The binder covered a surface of a Rieske (2Fe-2S) protein from a Chloroflexota bacterium that is built mostly of loops, with contributions from strands and a helix. Exposed aromatic and aliphatic side chains lie there among charged residues and accessible backbone groups. All structures and binding outcomes described here came from calculation, and none was measured.

Target sequence, possibly a single domain of the protein: MFSQAPTTLNEYYLCPLSELQAKGVLAIEIEHPKYRGWEIAVFWDGERIGTLENFCPHQGAMLSWGTIEPGQVICPLHSAIFDIVTGECLDRYTYDAVAFETFVRGDEVWARLPGRPLHQR

Starting binder, a helical miniprotein of 81 residues: GRRRDELLRARDEFYEVYRRNRRNPAAVVAALLEFHRAFEEFFGASDEDYAWAQELIREAMLSMPRDARRAYYAQRARLLR

Structure prediction before any mutation:
């Protein structure tokens, strides 16, 4: 069995905490050496913050278009349920989503990501 | 197996259509729908087969620009209603 090449993760600023809390979710495009249009979704459920790849592991639907509930997001395409912090598929419908470590520093939300956020324009 | 061959063929067709029709989103959407239909044959497959097939979908979807991917899923959501 061959191991995958390691992915280097660096800390990046994402958004103001106040903005995330006001909107509930933010989709942020990330610079990627291979993919164009790779995104993360940053979720606020009223208590916790989580960052997932904005790609449902079932068929690639955008989780940021899903329904946010305490601790979880429900995929808009086939209703798979994911923990917003860990990415675990809670109803076992599909594989787990890819999750990223998220930090709050004052009014700033940060995450460990494989690439730099490309702020929306 | 036969499911794997069908999925690889659908993927290759999607890439061919996409490369030739970047300015014709209807053609790209049709090819991508066929690729997703081929992937649906892996529901209930072994974990290994599903993971293999899912990686092909992931690579294809993430090779598209953000706006093209968003347009596809918006159109697909309308078709499911």

Every swap was made in the binder. Each mutant was built from, and compared with, the best design up to that point, called the baseline.

## Mutant 1: M64I

Binder Met64, in a loop, only grazed target Gly37. The swap was predicted to be harmful. Ile64 could not be placed against the target with confidence, so the contacts offered no explanation, and the starting design remained the baseline.

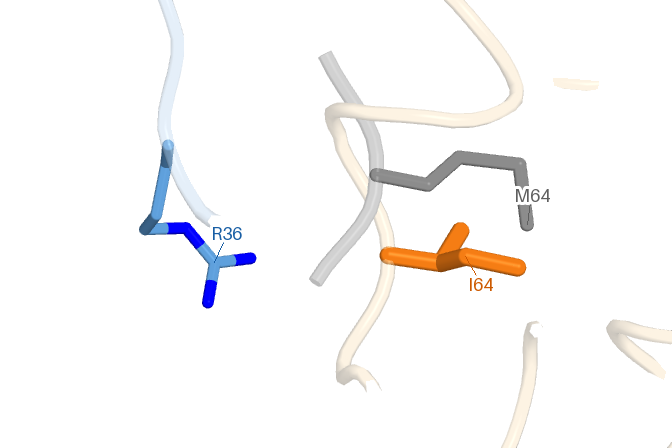
M64I near target Arg36, with the old side chain gray, the new one orange and the target blue. The close-ups each come from a single predicted structure, whose polar contacts are dashed; the text goes by what most predictions agree on, which may be fewer bonds.

## Mutant 2: L62F/L80A

Leu62, in the binder's third helix, rested on target Tyr35, Trp38 and Phe55 and shared a backbone hydrogen bond with target Arg36. Leu80, in the fourth helix, touched target Leu77. Predicted binding was greatly improved, and both swaps entered the baseline. Phe62 kept the aromatic neighbors, also reached target Gly37 and Glu53, and made its backbone bond with Gly37, while Ala80 had no lasting contact. A broad ring plausibly filled this aromatic patch better, although neither swap was tested alone.

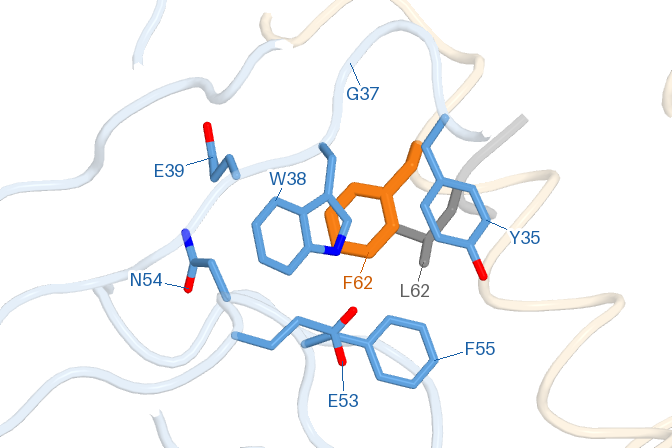
L62F among target Tyr35, Gly37, Trp38, Glu53 and Phe55.

## Mutant 3: E40Y/Y73T

Glu40, in the binder's second helix, hydrogen-bonded to target Gln59. Tyr73, in the fourth, bonded to the backbone of target Gln59 and Gly60 and lay across Gly60, Ala61, Met62 and Leu77. The calculation disfavored the pair. Tyr40 merely brushed target His58 and Gln59, and Thr73 contacted the target's Met62 backbone and Trp65 instead. Both positions had given up their original hydrogen bonds, so either could have been responsible.

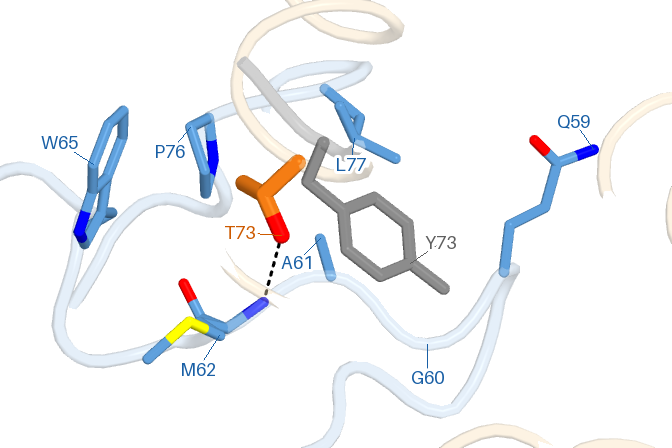
Y73T beside target Gln59, Gly60, Ala61, Met62, Trp65 and Leu77.

## Mutant 4: I57L

Ile57, in the binder's third helix, leaned against target Phe55. The swap was predicted to be helpful and was carried forward. Leu57 touched target Gln59 as well as Phe55, and binder His36 and Glu40 gained hydrogen bonds to target Gln59 and His58, respectively, though binder Glu59 lost its salt bridge to target Lys34. Leucine is the same size as isoleucine but branches farther from the backbone, which may have seated the helix better against this loop.

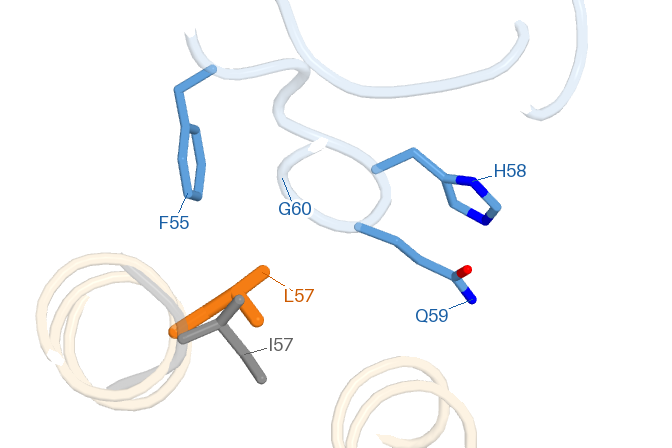
I57L with target Phe55, His58, Gln59 and Gly60.

## Mutant 5: E55L/R70K

Binder Glu55, in the third helix, formed a salt bridge with target Lys34, and binder Arg70, in the fourth, lay against target Trp65. Together the swaps reduced predicted binding, and neither was kept. Leu55 touched target Lys34 and Tyr35 without pairing charges, while Lys70 still met Trp65. The bridge was the visible loss, but the cost could as well have come from leucine's shape or from removing arginine's flat guanidinium group.

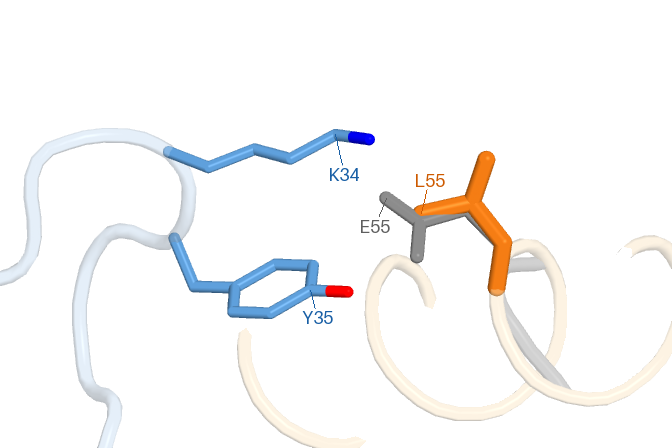
E55L next to target Lys34 and Tyr35.

## Mutant 6: E55V/Y73F

This mutant replaced binder Glu55, the partner of target Lys34, and binder Tyr73, which bonded to the target's Gln59 and Gly60 backbone. Predicted binding was essentially unchanged, and the baseline stood. Val55 touched Lys34 without a salt bridge. Phe73 lacked the hydrogen bonds but still covered target Gln59, Gly60, Ala61 and Leu77. Unless the swaps offset each other, neither the bridge nor the hydroxyl was essential, so the missing bridge alone probably did not explain mutant 5.

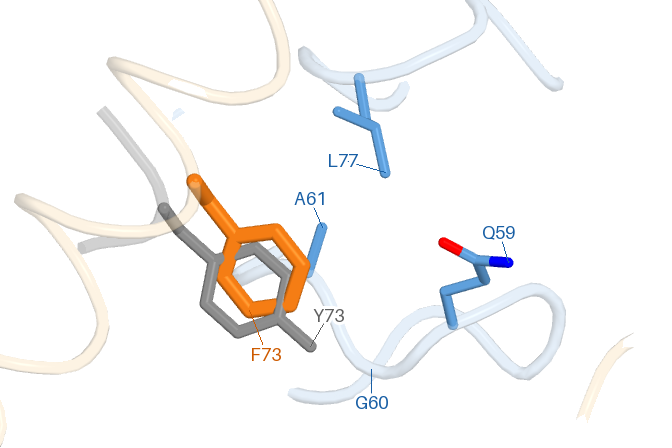
Y73F over target Gln59, Gly60, Ala61 and Leu77.

## Mutant 7: F43P

Phe43, in the loop after the binder's second helix, nestled against target His58 and Tyr95. Proline there was strongly disfavored by the calculation. Pro43 made no persistent contact, and binder Tyr50 lost its hydrogen bond to the target's Pro57 backbone. The swap both removed an aromatic surface and restricted the loop's conformation, and either effect may have loosened this part of the interface.

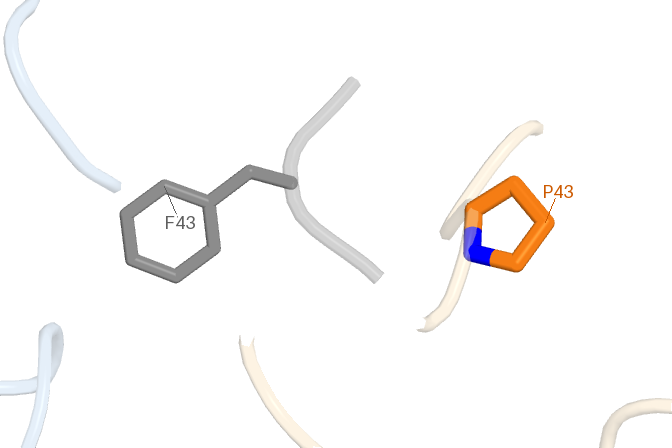
F43P, with the old binder laid onto the new pose and no target residue close enough to draw.

## Mutant 8: H36F/F62R

His36, in the binder's second helix, hydrogen-bonded to both the backbone and the side chain of target Gln59. Binder Phe62 contacted target Gly37, Trp38, Glu39, Glu53 and Phe55. The combination was predicted to be very harmful. Phe36 still touched Gln59 but could not bond to it, and Arg62 reached only target Tyr35 and Trp38, forming no salt bridge with the nearby glutamates. Lost polar contacts and poorer filling of the aromatic patch were both plausible causes.

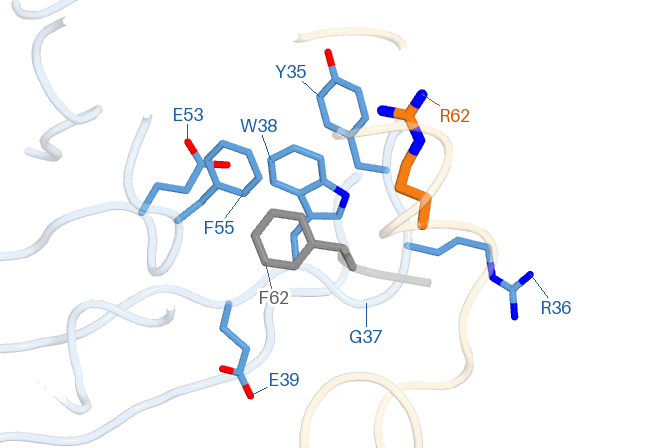
F62R with target Tyr35, Trp38, Glu39, Glu53 and Phe55.

## Mutant 9: R66M

Arg66, in the binder's fourth helix, made a salt bridge with target Glu39 and touched target Met62. Predicted binding was sharply reduced. Met66 lay against both residues but had no charge to offer. Occupying the space was evidently insufficient, which suggested that this acidic spot needed a positive partner.

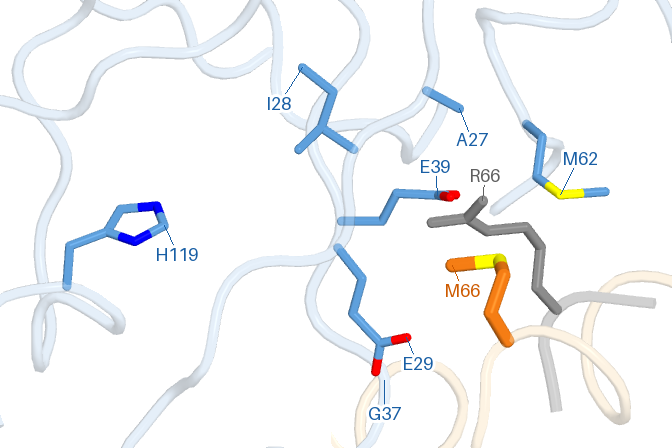
R66M near target Glu29, Glu39 and Met62.

## Mutant 10: R76M/A77I

In the binder's fourth helix, Arg76 hydrogen-bonded to target Gln59 and touched target Leu77, while Ala77 just skimmed target Pro76 and Leu77. The calculation favored this mutant, and it became the baseline. Ile77 settled against target Trp65, Pro76 and Leu77, whereas Met76 kept only a faint contact with Leu77. Filling that nonpolar patch probably outweighed the lost hydrogen bond, but the two swaps were not separated.

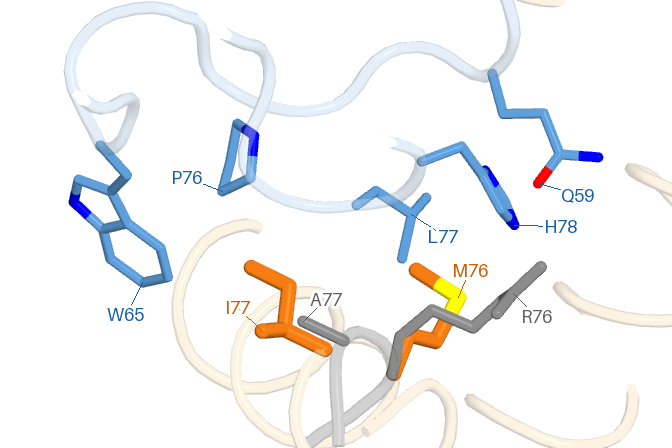
R76M/A77I facing target Gln59, Trp65, Pro76 and Leu77.

## Mutant 11: A51R/M61Y

Both positions lay in the binder's third helix, where Ala51 had no regular target partner and Met61 pressed against target Phe55. Predicted binding was much reduced. Arg51 came only lightly against target Tyr95, and Tyr61 still met Phe55. Binder Glu40 lost its hydrogen bonds to target His58 and Gln59, hinting at a shifted fit without showing which swap caused it.

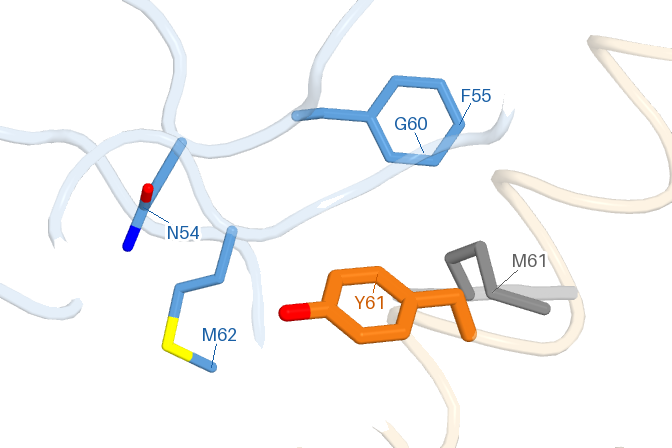
M61Y beside target Asn54, Phe55, Gly60 and Met62.

## Mutant 12: Q54I/Y73T

Gln54, in the binder's third helix, touched target Phe55 and hydrogen-bonded to the target's Pro57 backbone. Binder Tyr73 spanned target Gln59 through Met62 and reached Leu77. The calculation weighed heavily against the pair. Ile54 touched Phe55 and Pro57 without the bond, and Thr73 was left with target Ala61, Trp65 and the Met62 backbone. Weakening two holds on the same target loop may have explained the large loss.

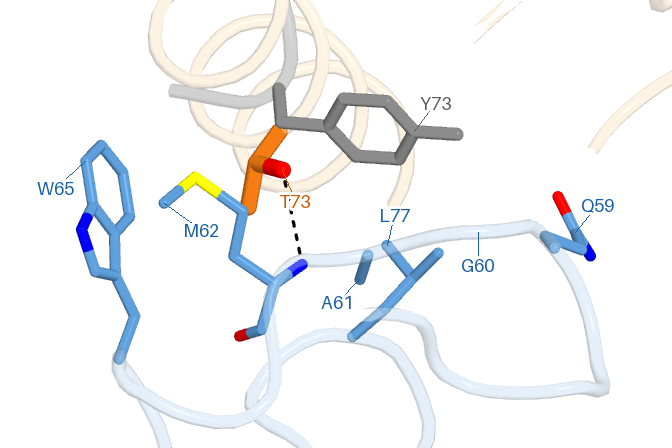
Y73T with target Gln59, Gly60, Ala61, Met62, Trp65 and Leu77.

## Mutant 13: M61Y/R70E

Binder Met61 rested on target Phe55. In this baseline, binder Arg70 formed a salt bridge with target Glu39 and lay along target Met62 and Trp65. These swaps were predicted to be severely harmful. Tyr61 retained Phe55, and Glu70 retained Met62 and Trp65 but lost the bridge. Charge repulsion was conceivable, but M61Y had now appeared in both this mutant and mutant 11, making it a suspect too.

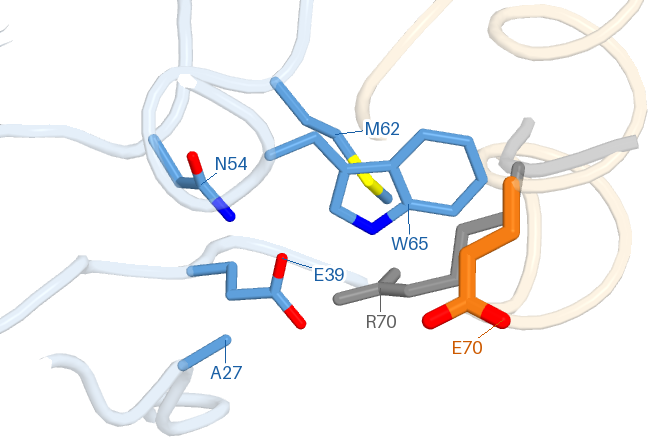
R70E near target Glu39, Met62 and Trp65.

## Mutant 14: M61Y

Here binder Met61, the neighbor of target Phe55, was replaced by itself. Predicted binding was reduced by a wide margin. Tyr61 still touched Phe55, but hydrogen bonds from binder Glu40, Gly44 and Arg69 to target His58, Tyr95 and Asn54, respectively, disappeared. The rigid ring probably did not fit a space that flexible methionine could occupy. This swap could account for the large losses in mutants 11 and 13.

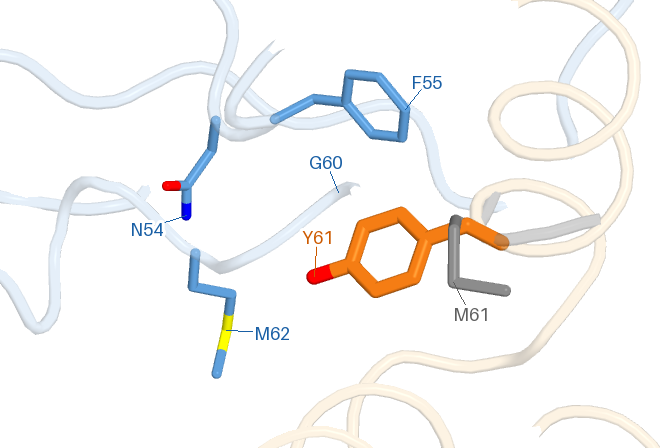
M61Y alongside target Asn54, Phe55, Gly60 and Met62.

## Mutant 15: Y73T

Binder Tyr73, lying over target Gln59 through Met62 and Leu77, was also changed alone. The swap was predicted to be harmful. Thr73 bonded to the target's Met62 backbone and touched Ala61 and Trp65, but no longer reached Gln59, Gly60 or Leu77. Since phenylalanine had been tolerated in mutant 6, the ring's coverage seemed more valuable than its hydroxyl.

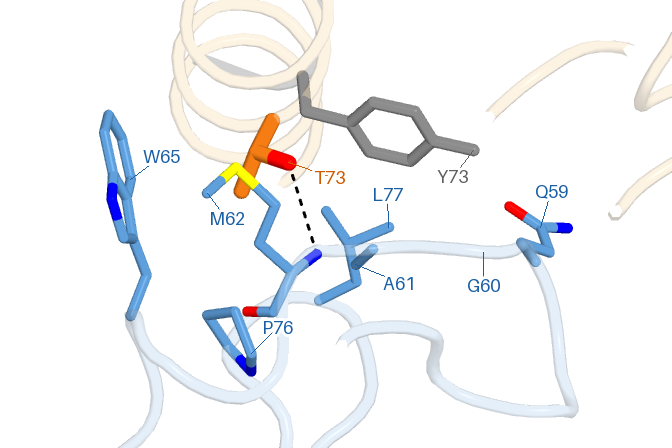
Y73T set against target Gln59, Gly60, Ala61, Met62, Trp65 and Leu77.

## Mutant 16: R70E/Y73T

This pair removed binder Arg70, which bridged to target Glu39, and binder Tyr73, which covered the target's Gln59 loop. The calculation disfavored it, broadly as it had Y73T alone. Glu70 stayed against target Met62 and Trp65, and Thr73 repeated its contacts from mutant 15. Reversing the charge added no obvious penalty, perhaps because binder Arg69 picked up a salt bridge with target Glu29.

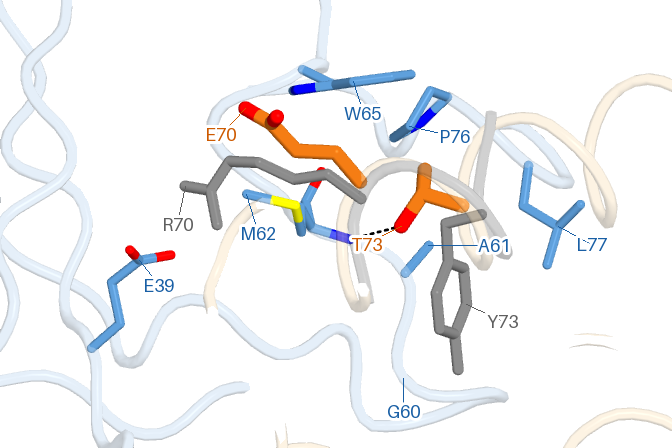
R70E/Y73T with target Glu39, Gly60, Ala61, Met62 and Trp65.

## Mutant 17: Q54I/M61Y

Binder Gln54 and Met61 both touched target Phe55, and Gln54 also bonded to the target's Pro57 backbone. Predicted binding was greatly reduced. Ile54 contacted target Phe55, Pro57 and Gln59, and Tyr61 stayed on Phe55, while binder Glu40 again lost its bonds to target His58 and Gln59. M61Y alone had been enough for a loss this large, so little could be inferred about Q54I.

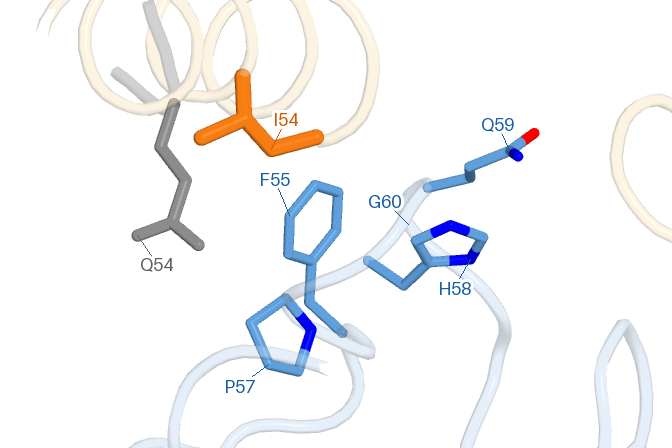
Q54I beside target Phe55, Pro57, His58 and Gln59.

## Mutant 18: Q54I

Binder Gln54, with its hydrogen bond to the target's Pro57 backbone, was next replaced on its own. The swap was predicted to be harmless, though it brought no clear gain and was not adopted. Ile54 lay against target Phe55 and Pro57, and binder Ala51 gained a contact with target Phe2. Nonpolar contact may have made up for the bond. The large loss in mutant 12 suggested that this tolerance depended on having the ring at binder position 73.

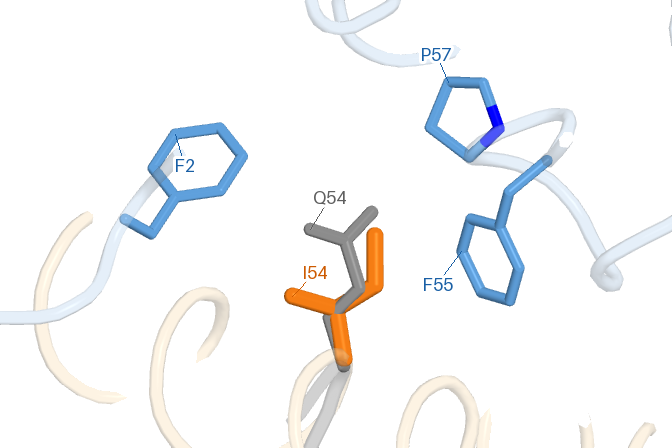
Q54I with target Phe2, Phe55 and Pro57.

## Mutant 19: A51R

Binder Ala51 had no consistent contact with the target. With arginine in its place, predicted binding was about unchanged, and the baseline was retained. Arg51 found no stable partner either, consistent with an exposed position and with M61Y having driven the loss in mutant 11.

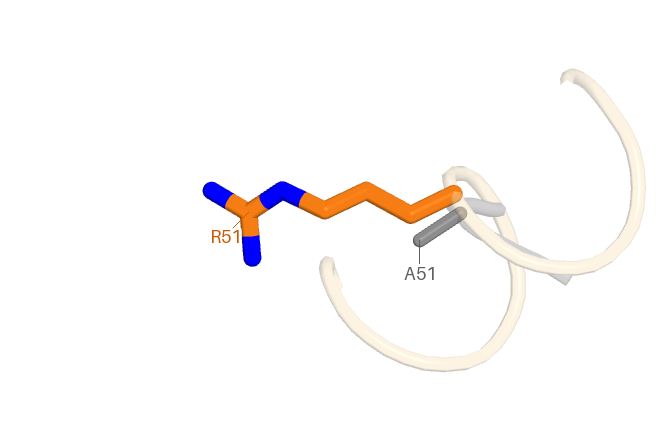
A51R, with no target residue near enough to be drawn.

## The resulting design

The best design was mutant 10, which carried I57L/L62F/R76M/A77I/L80A. Its predicted binding was greatly improved over the start, and its interface was modelled with confidence.

Final sequence: GRRRDELLRARDEFYEVYRRNRRNPAAVVAALLEFHRAFEEFFGASDEDYAWAQELLREAMFSMPRDARRAYYAQMIRLAR

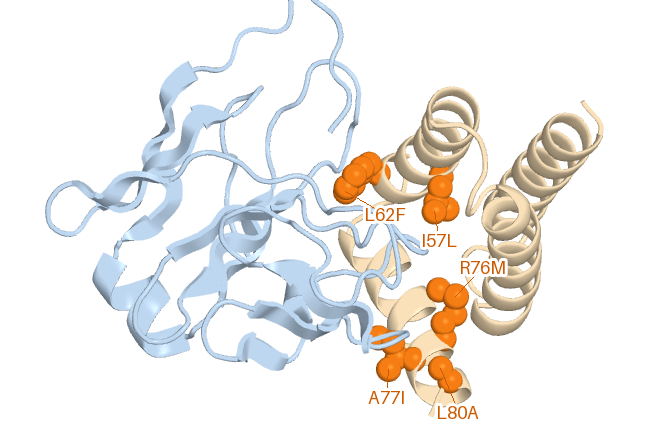
The whole final complex, with the target pale blue, the binder pale orange and the side chains that differ from the start as orange spheres.

## What the predictions favored on this target

The calculations favored nonpolar side chains matched in shape to the surface around target Phe55. Leucine outperformed isoleucine at binder position 57, and methionine far outperformed tyrosine at 61. Phenylalanine at 62 faced target Tyr35, Trp38 and Phe55, and isoleucine at 77 faced target Trp65, Pro76 and Leu77, although each arrived with a second swap. Binder position 73 appeared to need an aromatic ring across the target's Gln59 to Ala61 stretch, and Phe43 was the preferred cover for target His58.

Among polar contacts, the clearest preference was for the positive charge of binder Arg66 opposite target Glu39. Binder His36 and Glu40 supplied hydrogen bonds around target His58 and Gln59, but neither was tested alone. Binder positions 51 and 54 each tolerated a single swap, and position 55 accepted valine alongside Y73F.

The predictions argued against tyrosine at binder position 61, proline at 43, isoleucine at 64, methionine at 66 and threonine at 73, especially with isoleucine at 54. They also disfavored the pairs H36F/F62R and E55L/R70K, in which neither swap could be singled out.